A nanobody against a bacterial DNA-binding protein

The target is a bacterial DNA-binding protein, or possibly one domain of it. The binder, a nanobody, meets a helical surface where nonpolar side chains lie between an acidic residue and a polar loop.

Target sequence: MTPEERFQYVRYRLEKSEETFEVAQLLVVNSKWNSAINRLYYAAYYAISALLFQSGLSTKTHTGVKTSFFLQYIKTDKISVELGKVYSDLFDSRQKGDYGDIWDFTEEEVSAIIEPTRELIEAVRREIEKQRDL

Starting nanobody: EVQLVESGGGLVQPGGSLRLSCTASGMTYNIYTIGWYRQAPGNQRELAATIAGTGNTRYADSVKGRFTISRDKNTVYLQMNSLKPEDTAVYYCHLKALDEDLRLLTYWGQGTQVTVSS

Here is the predicted structure of the unmutated complex.
């Protein structure tokens, strides 16, 4: 993969992250709480996957992405522990939602994590840009 | 095939009122918002008001208490009271929706001019 092809793929994943975040916001105003939190997770996941891909890591599992993100960026203080917790909370929420209809997220839970998720994605974008400037 | 047709713009004195309407034809979406964005000369489009299929509303801070959005079937109304010169803009009907595959779809009307001037 050429440097240009790698750059375009990273941009593609970041665009998918942005679109997925907009979908989550539309689901929120339509009171679709479980679907909204699922989309917030994937919005973060797509951005973090782009960061890892730019760093030369090709992780195919949700657990692998989370582990690599924490090892490479959270434990090294490149991204704050607070934002790492946001991703962990989203990760756990996705797993609970994957096991069917027995788990219902509340408006309060979803509303509380929207802006922290935006902040996480923006921190990931800044880290991507920082690496490209080097 | 989705078409958004706005009406109700015009010239009004400060403190006056206008009622905008937007009819959305060809729309079959269940998860959506519809409403108005506005654009003053030299500025970017900004939210004025939206209403979701659930009836949930959102307003820009600059219009809260003065504007009221409502919906009747495929027609959305914006009642604009206590109009100020700062409300002068082109008002665009805006539909944002999800299809069955959760793809984001965006539609814009052609816009209607609102001018608040003495």
């Amino acid at each position: 993969m050429t440097p240009e092809e790698r750059f375009q793929y990273v941009r593609y994943r970041l665009e998918k992250s942005e679109e997925t975040f907009e979908v989550a916001q539309l689901l929120v105003v339509n009171s679709k709480w479980n679907s909204a939190i699922n989309r917030l997770y994937y919005a973060a996941y797509y951005a973090i996957s782009a960061l890892l891909f730019q760093s030369g890591l090709s992780t195919k599992t949700h657990t692998g992405v989370k582990t690599s993100f924490f090892l490479q960026y959270i434990k090294t203080d490149k991204i704050s522990v607070e934002l790492g917790k946001v991703y962990s909370d989203l990760f756990d929420s996705r797993q609970k939602g994957d096991y069917g209809d027995i788990w219902d997220f509340t408006e309060e839970e979803v509303s509380a994590i929207i802006e922290p998720t935006r902040e996480l994605i923006e921190a990931v974008r800044r880290e991507i840009e920082k690496q490209r400037d080097l | 095939e989705v078409q958004l047709v706005e009406s109700g713009g015009g010239l009004v004195q400060p403190g006056g009122s206008l009622r905008l309407s937007c009819t959305a034809s060809g729309m079959t979406y269940n998860i959506y918002t519809i409403g108005w964005y506005r654009q003053a000369p030299g500025n970017q489009r900004e939210l004025a008001a939206t209403i979701a299929g659930t009836g949930n509303t959102r307003y820009a801070d600059s219009v809260k208490g003065r504007f009221t959005i409502s919906r009747d079937k495929n027609t959305v109304y914006l009642q604009m009271n206590s109009l100020k010169p700062e409300d002068t803009a082109v008002y665009y009907c805006h539909l944002k929706a999800l299809d069955e595959d959760l793809r984001l779809l965006t539609y814009w009307g052609q816009g209607t001019q609102v001018t608040v001037s003495s």

The target's Val23, Leu26 and Leu27 form the nonpolar patch, flanked by its Glu22 on one side and its Val29, Asn30 and Lys32 on the other. Nanobody numbering is sequential along the chain. However plausible, the structures and binding effects here are computed, not measured. Each step mutates the template, the best design so far.

Step 1. Lysine in place of the nanobody's Asn30, valine in place of Thr54 and glutamate in place of Asn56 are predicted to be tolerated. Both CDR2 mutations give up hydrogen bonds to the backbone of target Val29, although Val54 still rests against target Asn30. Lys30 finds no lasting partner. The contacts do not explain why these losses cost so little, and the template is unchanged.

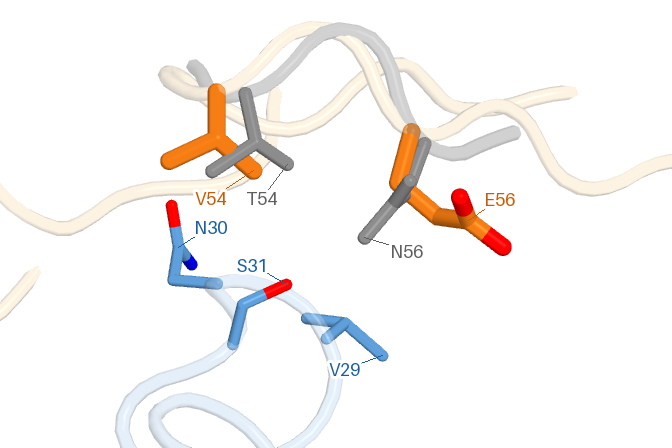
Valine in place of Thr54 and glutamate in place of Asn56 near target Val29, Asn30 and Ser31, with old side chains gray, new ones orange and target residues blue. Each close-up shows one of several predicted models, with close polar atoms joined by dashes; a bond that most other predictions lack is treated as absent in the text.

Step 2. Serine in place of Thr54 and lysine in place of Thr106 are predicted to be advantageous. Ser54 keeps the hydrogen bond to the backbone of target Val29 and adds a backbone hydrogen bond with target Asn30. In CDR3, where Thr106 had no steady contact, the long, positive Lys106 forms a salt bridge with target Glu22. Either gain could be responsible, and both mutations enter the template.

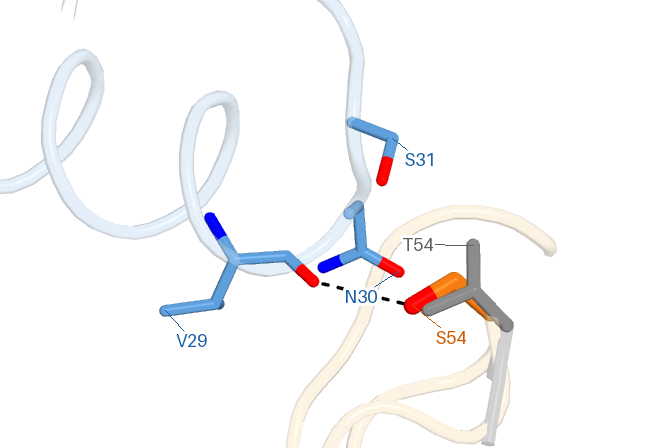
Serine in place of Thr54, with target Val29, Asn30 and Ser31.

Step 3. Valine in place of Thr33, asparagine in place of Arg58 and threonine in place of Lys106 are predicted to be severely damaging. Val33 still touches target Leu26, and position 58 remains out of contact. Thr106, however, cannot pair with target Glu22, and Ile31 loses its packing. New contacts from Tyr32 and Leu104 apparently fail to compensate. The lost salt bridge is a likely contributor.

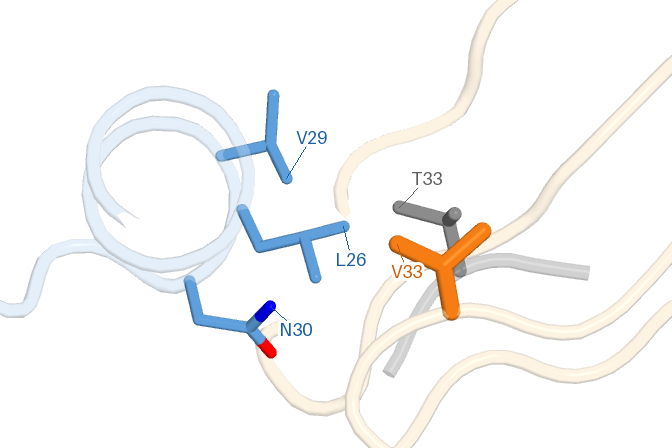
Valine in place of Thr33, with target Leu26, Val29 and Asn30.

Step 4. With methionine in place of both Ile31 and Ala52, and tyrosine in place of Leu102, the change is predicted to be highly damaging. No reliable binding pose emerges. In the template, Ile31 lies against target Leu27, Asn30 and Lys32, Ala52 against target Val29, and Leu102 only grazes the surface. A longer side chain might crowd either of the first two sites.

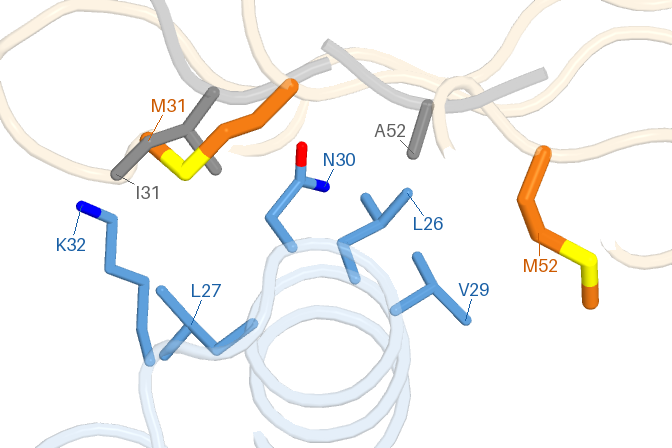
Methionine in place of Ile31 and Ala52, with target Leu26, Leu27, Val29, Asn30 and Lys32.

Step 5. Serine in place of Ala52 and arginine in place of Gly53 are predicted to be strongly damaging. Ser52 gains a hydrogen bond to the backbone of target Val29, but position 53 loses its backbone bond with target Asn30, and Ser54 lets go of both residues. Glycine permits close approach and unusual backbone angles, so arginine may distort the loop.

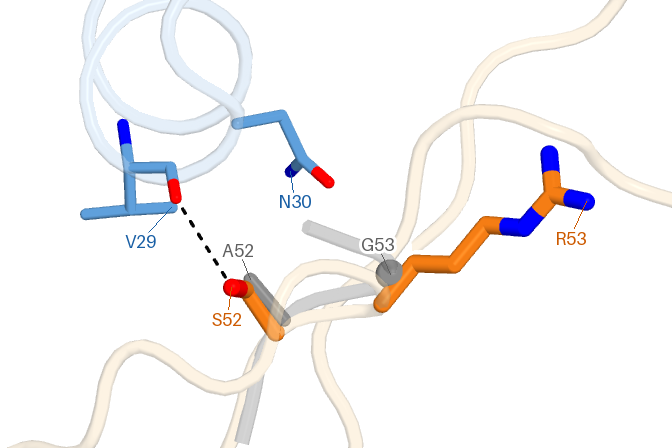
Serine in place of Ala52 and arginine in place of Gly53, with target Val29 and Asn30.

Step 6. Methionine in place of Ile31, histidine in place of Tyr32 and phenylalanine in place of Leu104 are predicted to be very damaging. The complex cannot be modelled with confidence. The template uses Tyr32 for a backbone hydrogen bond with target Asn30, and Leu104 for packing against target Glu22. Met31 has now appeared in two poor variants, though never alone.

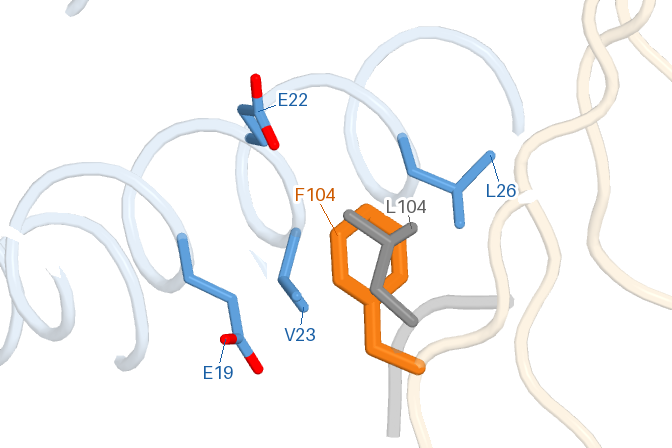
Phenylalanine in place of Leu104, with target Glu19, Glu22, Val23 and Leu26.

Step 7. Threonine in place of Ile31 and arginine in place of Lys96 are predicted to be tolerated, leaving the template as it is. The smaller Thr31 keeps contact with target Asn30 but leaves target Leu27 and Lys32. Arg96 does both jobs of the lysine, pairing its charge with target Glu22 and laying its aliphatic stem on target Leu26.

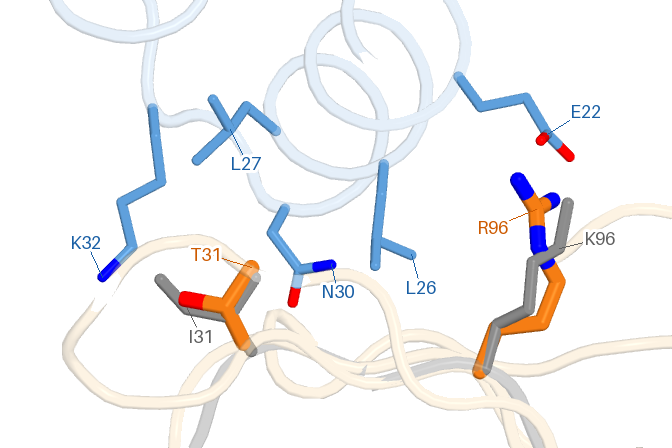
Threonine in place of Ile31 and arginine in place of Lys96, with target Glu22, Leu26, Leu27, Asn30 and Lys32.

Step 8. Valine in place of both Ile31 and Thr33 is predicted to be neutral, and is not carried forward. Val31 retains target Asn30 and Lys32, losing only Leu27. Val33, shaped much like threonine, still meets target Leu26. This suggests that the damage in step 3 came mainly from position 58 or 106.

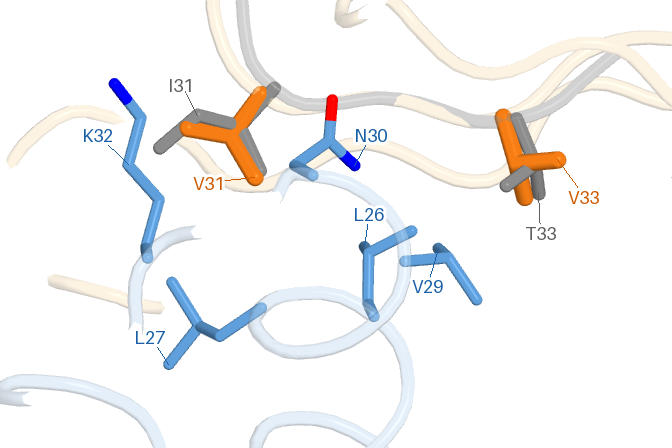
Valine in place of Ile31 and Thr33, with target Leu26, Leu27, Val29, Asn30 and Lys32.

Step 9. Phenylalanine in place of Ala52 and serine in place of Leu104 are predicted to be severely damaging. No dependable pose is found. An aromatic ring may not fit where a methyl group met target Val29, while serine offers little of leucine's packing surface to target Glu22.

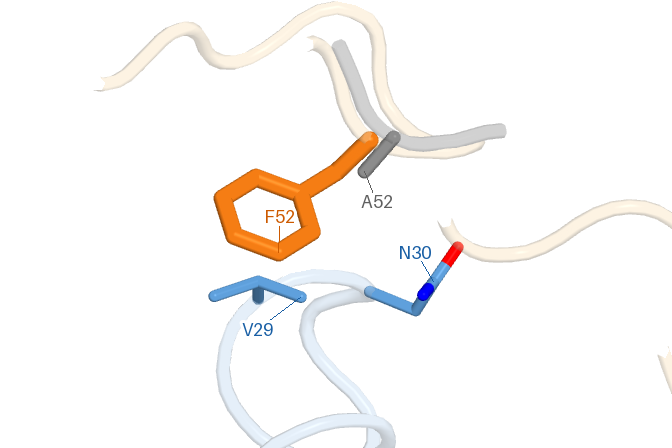
Phenylalanine in place of Ala52, laid onto the template's pose, with target Val29 and Asn30.

Step 10. Together, aspartate in place of Asn56, asparagine in place of Leu104 and arginine in place of Lys106 are predicted to be highly damaging. Asp56, lacking an amide donor, loses hydrogen bonds to target Val29 and Ser31. Asn104 trades packing on target Glu22 for a hydrogen bond to the backbone of target Glu19. Arg106 keeps its salt bridge, but Lys96 loses its own, and Ser54 loses a backbone bond. The damage may be cumulative.

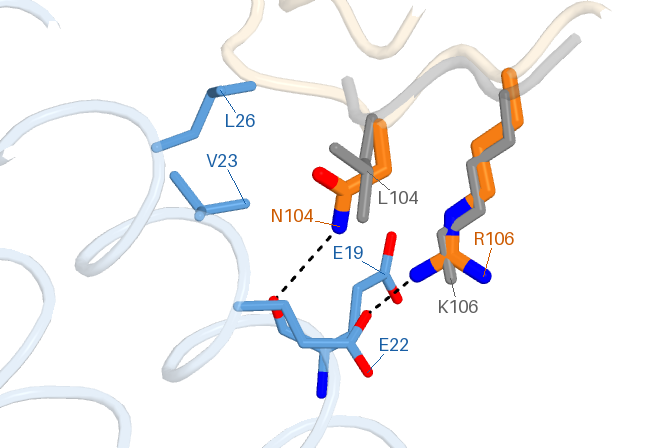
Asparagine in place of Leu104 and arginine in place of Lys106, with target Glu19, Glu22, Val23 and Leu26.

Step 11. Histidine in place of Ala52, methionine in place of Lys96 and valine in place of Ala97 are predicted to be strongly damaging. The pose becomes uncertain. Met96 cannot form a salt bridge with target Glu22, Val97 enlarges a residue that only brushed target Leu26, and His52 again brings bulk toward target Val29.

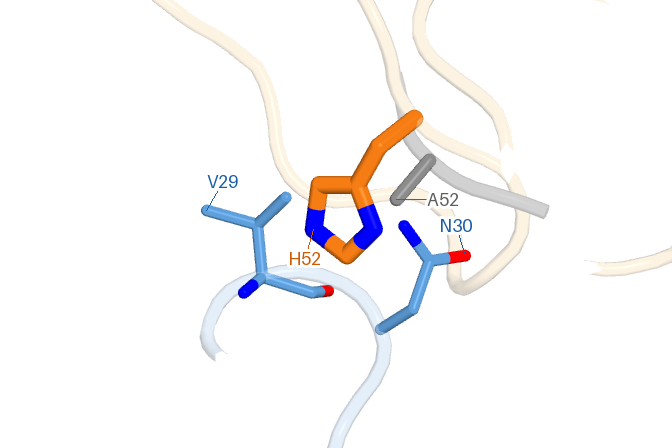
Histidine in place of Ala52, with target Val29 and Asn30.

Step 12. Glycine in place of Leu98 and arginine in place of Lys106 are predicted to be very damaging. Gly98 has no side chain to cover target Val23, Leu26 and Leu27, a loss that new packing by Ile31 and Leu102 seemingly cannot offset. As in step 10, Arg106 pairs with target Glu22 while Lys96 ceases to, hinting that the larger arginine displaces its partner.

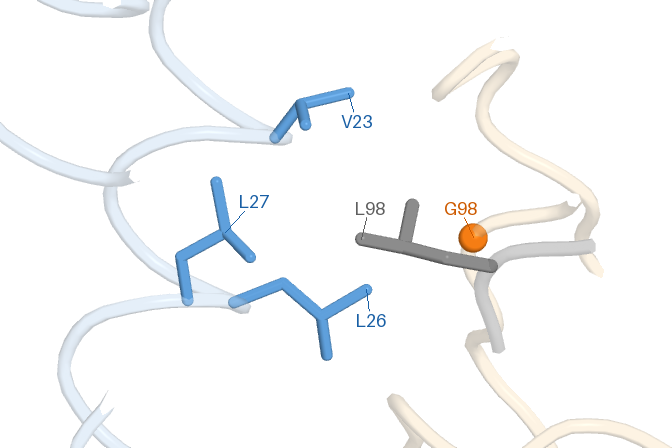
Glycine in place of Leu98, with target Val23, Leu26 and Leu27.

Step 13. Valine in place of both Ile31 and Leu98, with tyrosine in place of Leu102, is predicted to be advantageous. Val98 keeps target Val23 and Leu26 but releases Leu27, while Val31 adds target Leu26 to the contacts of isoleucine. Where Leu102 scarcely reached the surface, Tyr102 spreads over target Val23, Leu27, Ser35 and Arg39 and hydrogen-bonds to that serine. Leu104 also gains target Glu19. The smaller valines may make room for the ring, though no mutation is isolated. All three join the template.

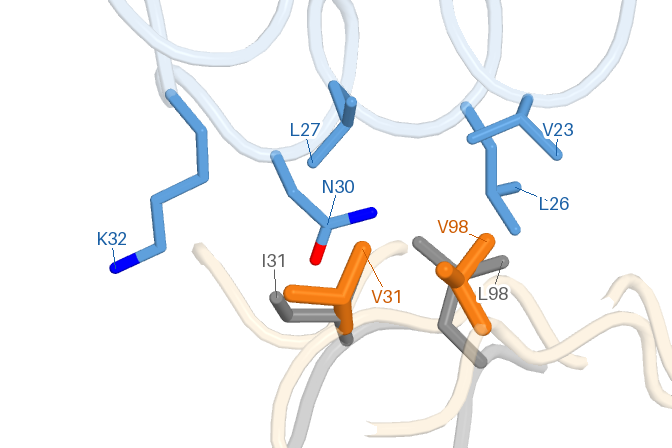
Valine in place of Ile31 and Leu98, with target Val23, Leu26, Leu27, Asn30 and Lys32.

Step 14. Aspartate in place of the nanobody's Asn30 and Glu100 is predicted to be neutral. Before and after, position 30 merely skims target Asn30 and position 100 has no stable partner, which probably explains the indifference. The template stands.

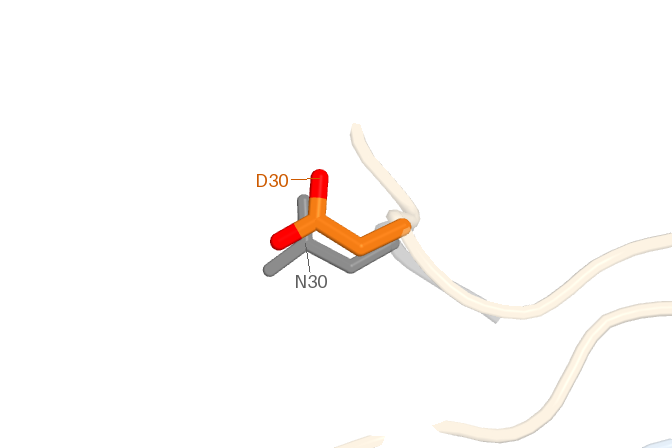
Aspartate in place of the nanobody's Asn30, with no target residue close enough to be drawn.

Step 15. Valine in place of Lys96 and phenylalanine in place of Lys106 are predicted to be severely damaging. No convincing pose remains. Both salt bridges to target Glu22 depended on these lysines, and nonpolar replacements would leave the carboxylate without their countercharge.

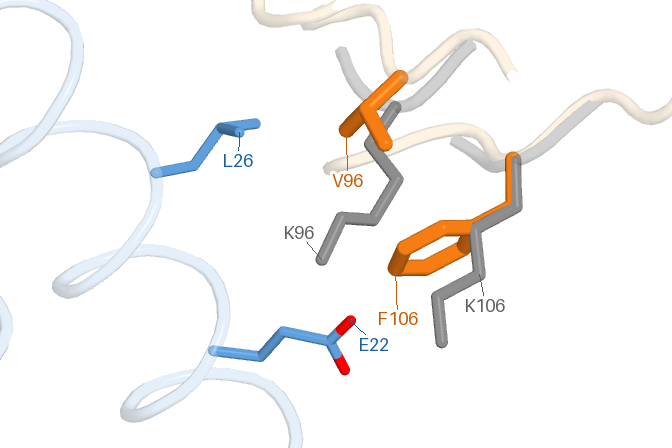
Valine in place of Lys96 and phenylalanine in place of Lys106, laid onto the template's pose, with target Glu22 and Leu26.

Step 16. Valine in place of Thr33, arginine in place of Lys96 and glycine in place of Asp101 are predicted to be tolerated, and the template is retained. Val33 loosens on target Leu26, Arg96 again preserves the salt bridge and packing, and position 101 stays clear of the target.

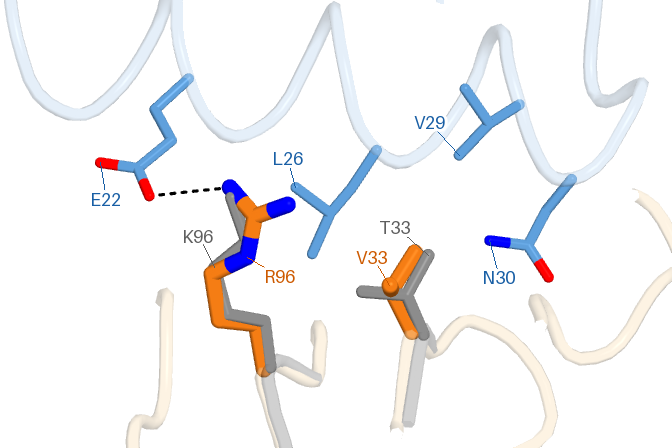
Arginine in place of Lys96 and valine in place of Thr33, with target Glu22, Leu26, Val29 and Asn30.

The best design is that of step 13, carrying Val31, Ser54, Val98, Tyr102 and Lys106. It is predicted to be far better than the starting nanobody, with a confidently modelled interface.

Final nanobody: EVQLVESGGGLVQPGGSLRLSCTASGMTYNVYTIGWYRQAPGNQRELAATIAGSGNTRYADSVKGRFTISRDKNTVYLQMNSLKPEDTAVYYCHLKAVDEDYRLLKYWGQGTQVTVSS

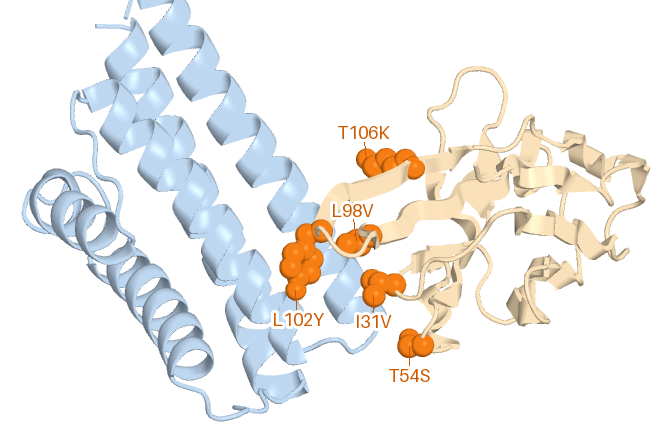
The final complex, with the target pale blue, the nanobody pale orange and side chains that differ from the start as orange spheres.

For this target, the predictions favor two positive charges at its Glu22: lysine or arginine at nanobody position 96, and lysine at 106, with Leu104 packed alongside. Over the target's Val23, Leu26 and Leu27 they favor compact aliphatic residues at 31 and 98, combined with a tyrosine at 102 that reaches target Ser35. Threonine or valine serves at 33. Around target Val29 and Asn30 they favor a small Ala52 and Gly53, with Ser54 and Asn56 supplying hydrogen bonds, though these last two appear less essential.

The predictions argue against removing either positive charge, adding bulk at 52 or 53, stripping the side chain from 98, and replacing Leu104. Methionine at 31 and arginine at 106 also merit caution. Each of these warnings rests on combined mutations. Nanobody positions 30, 100 and 101 accept the substitutions tried with little predicted effect.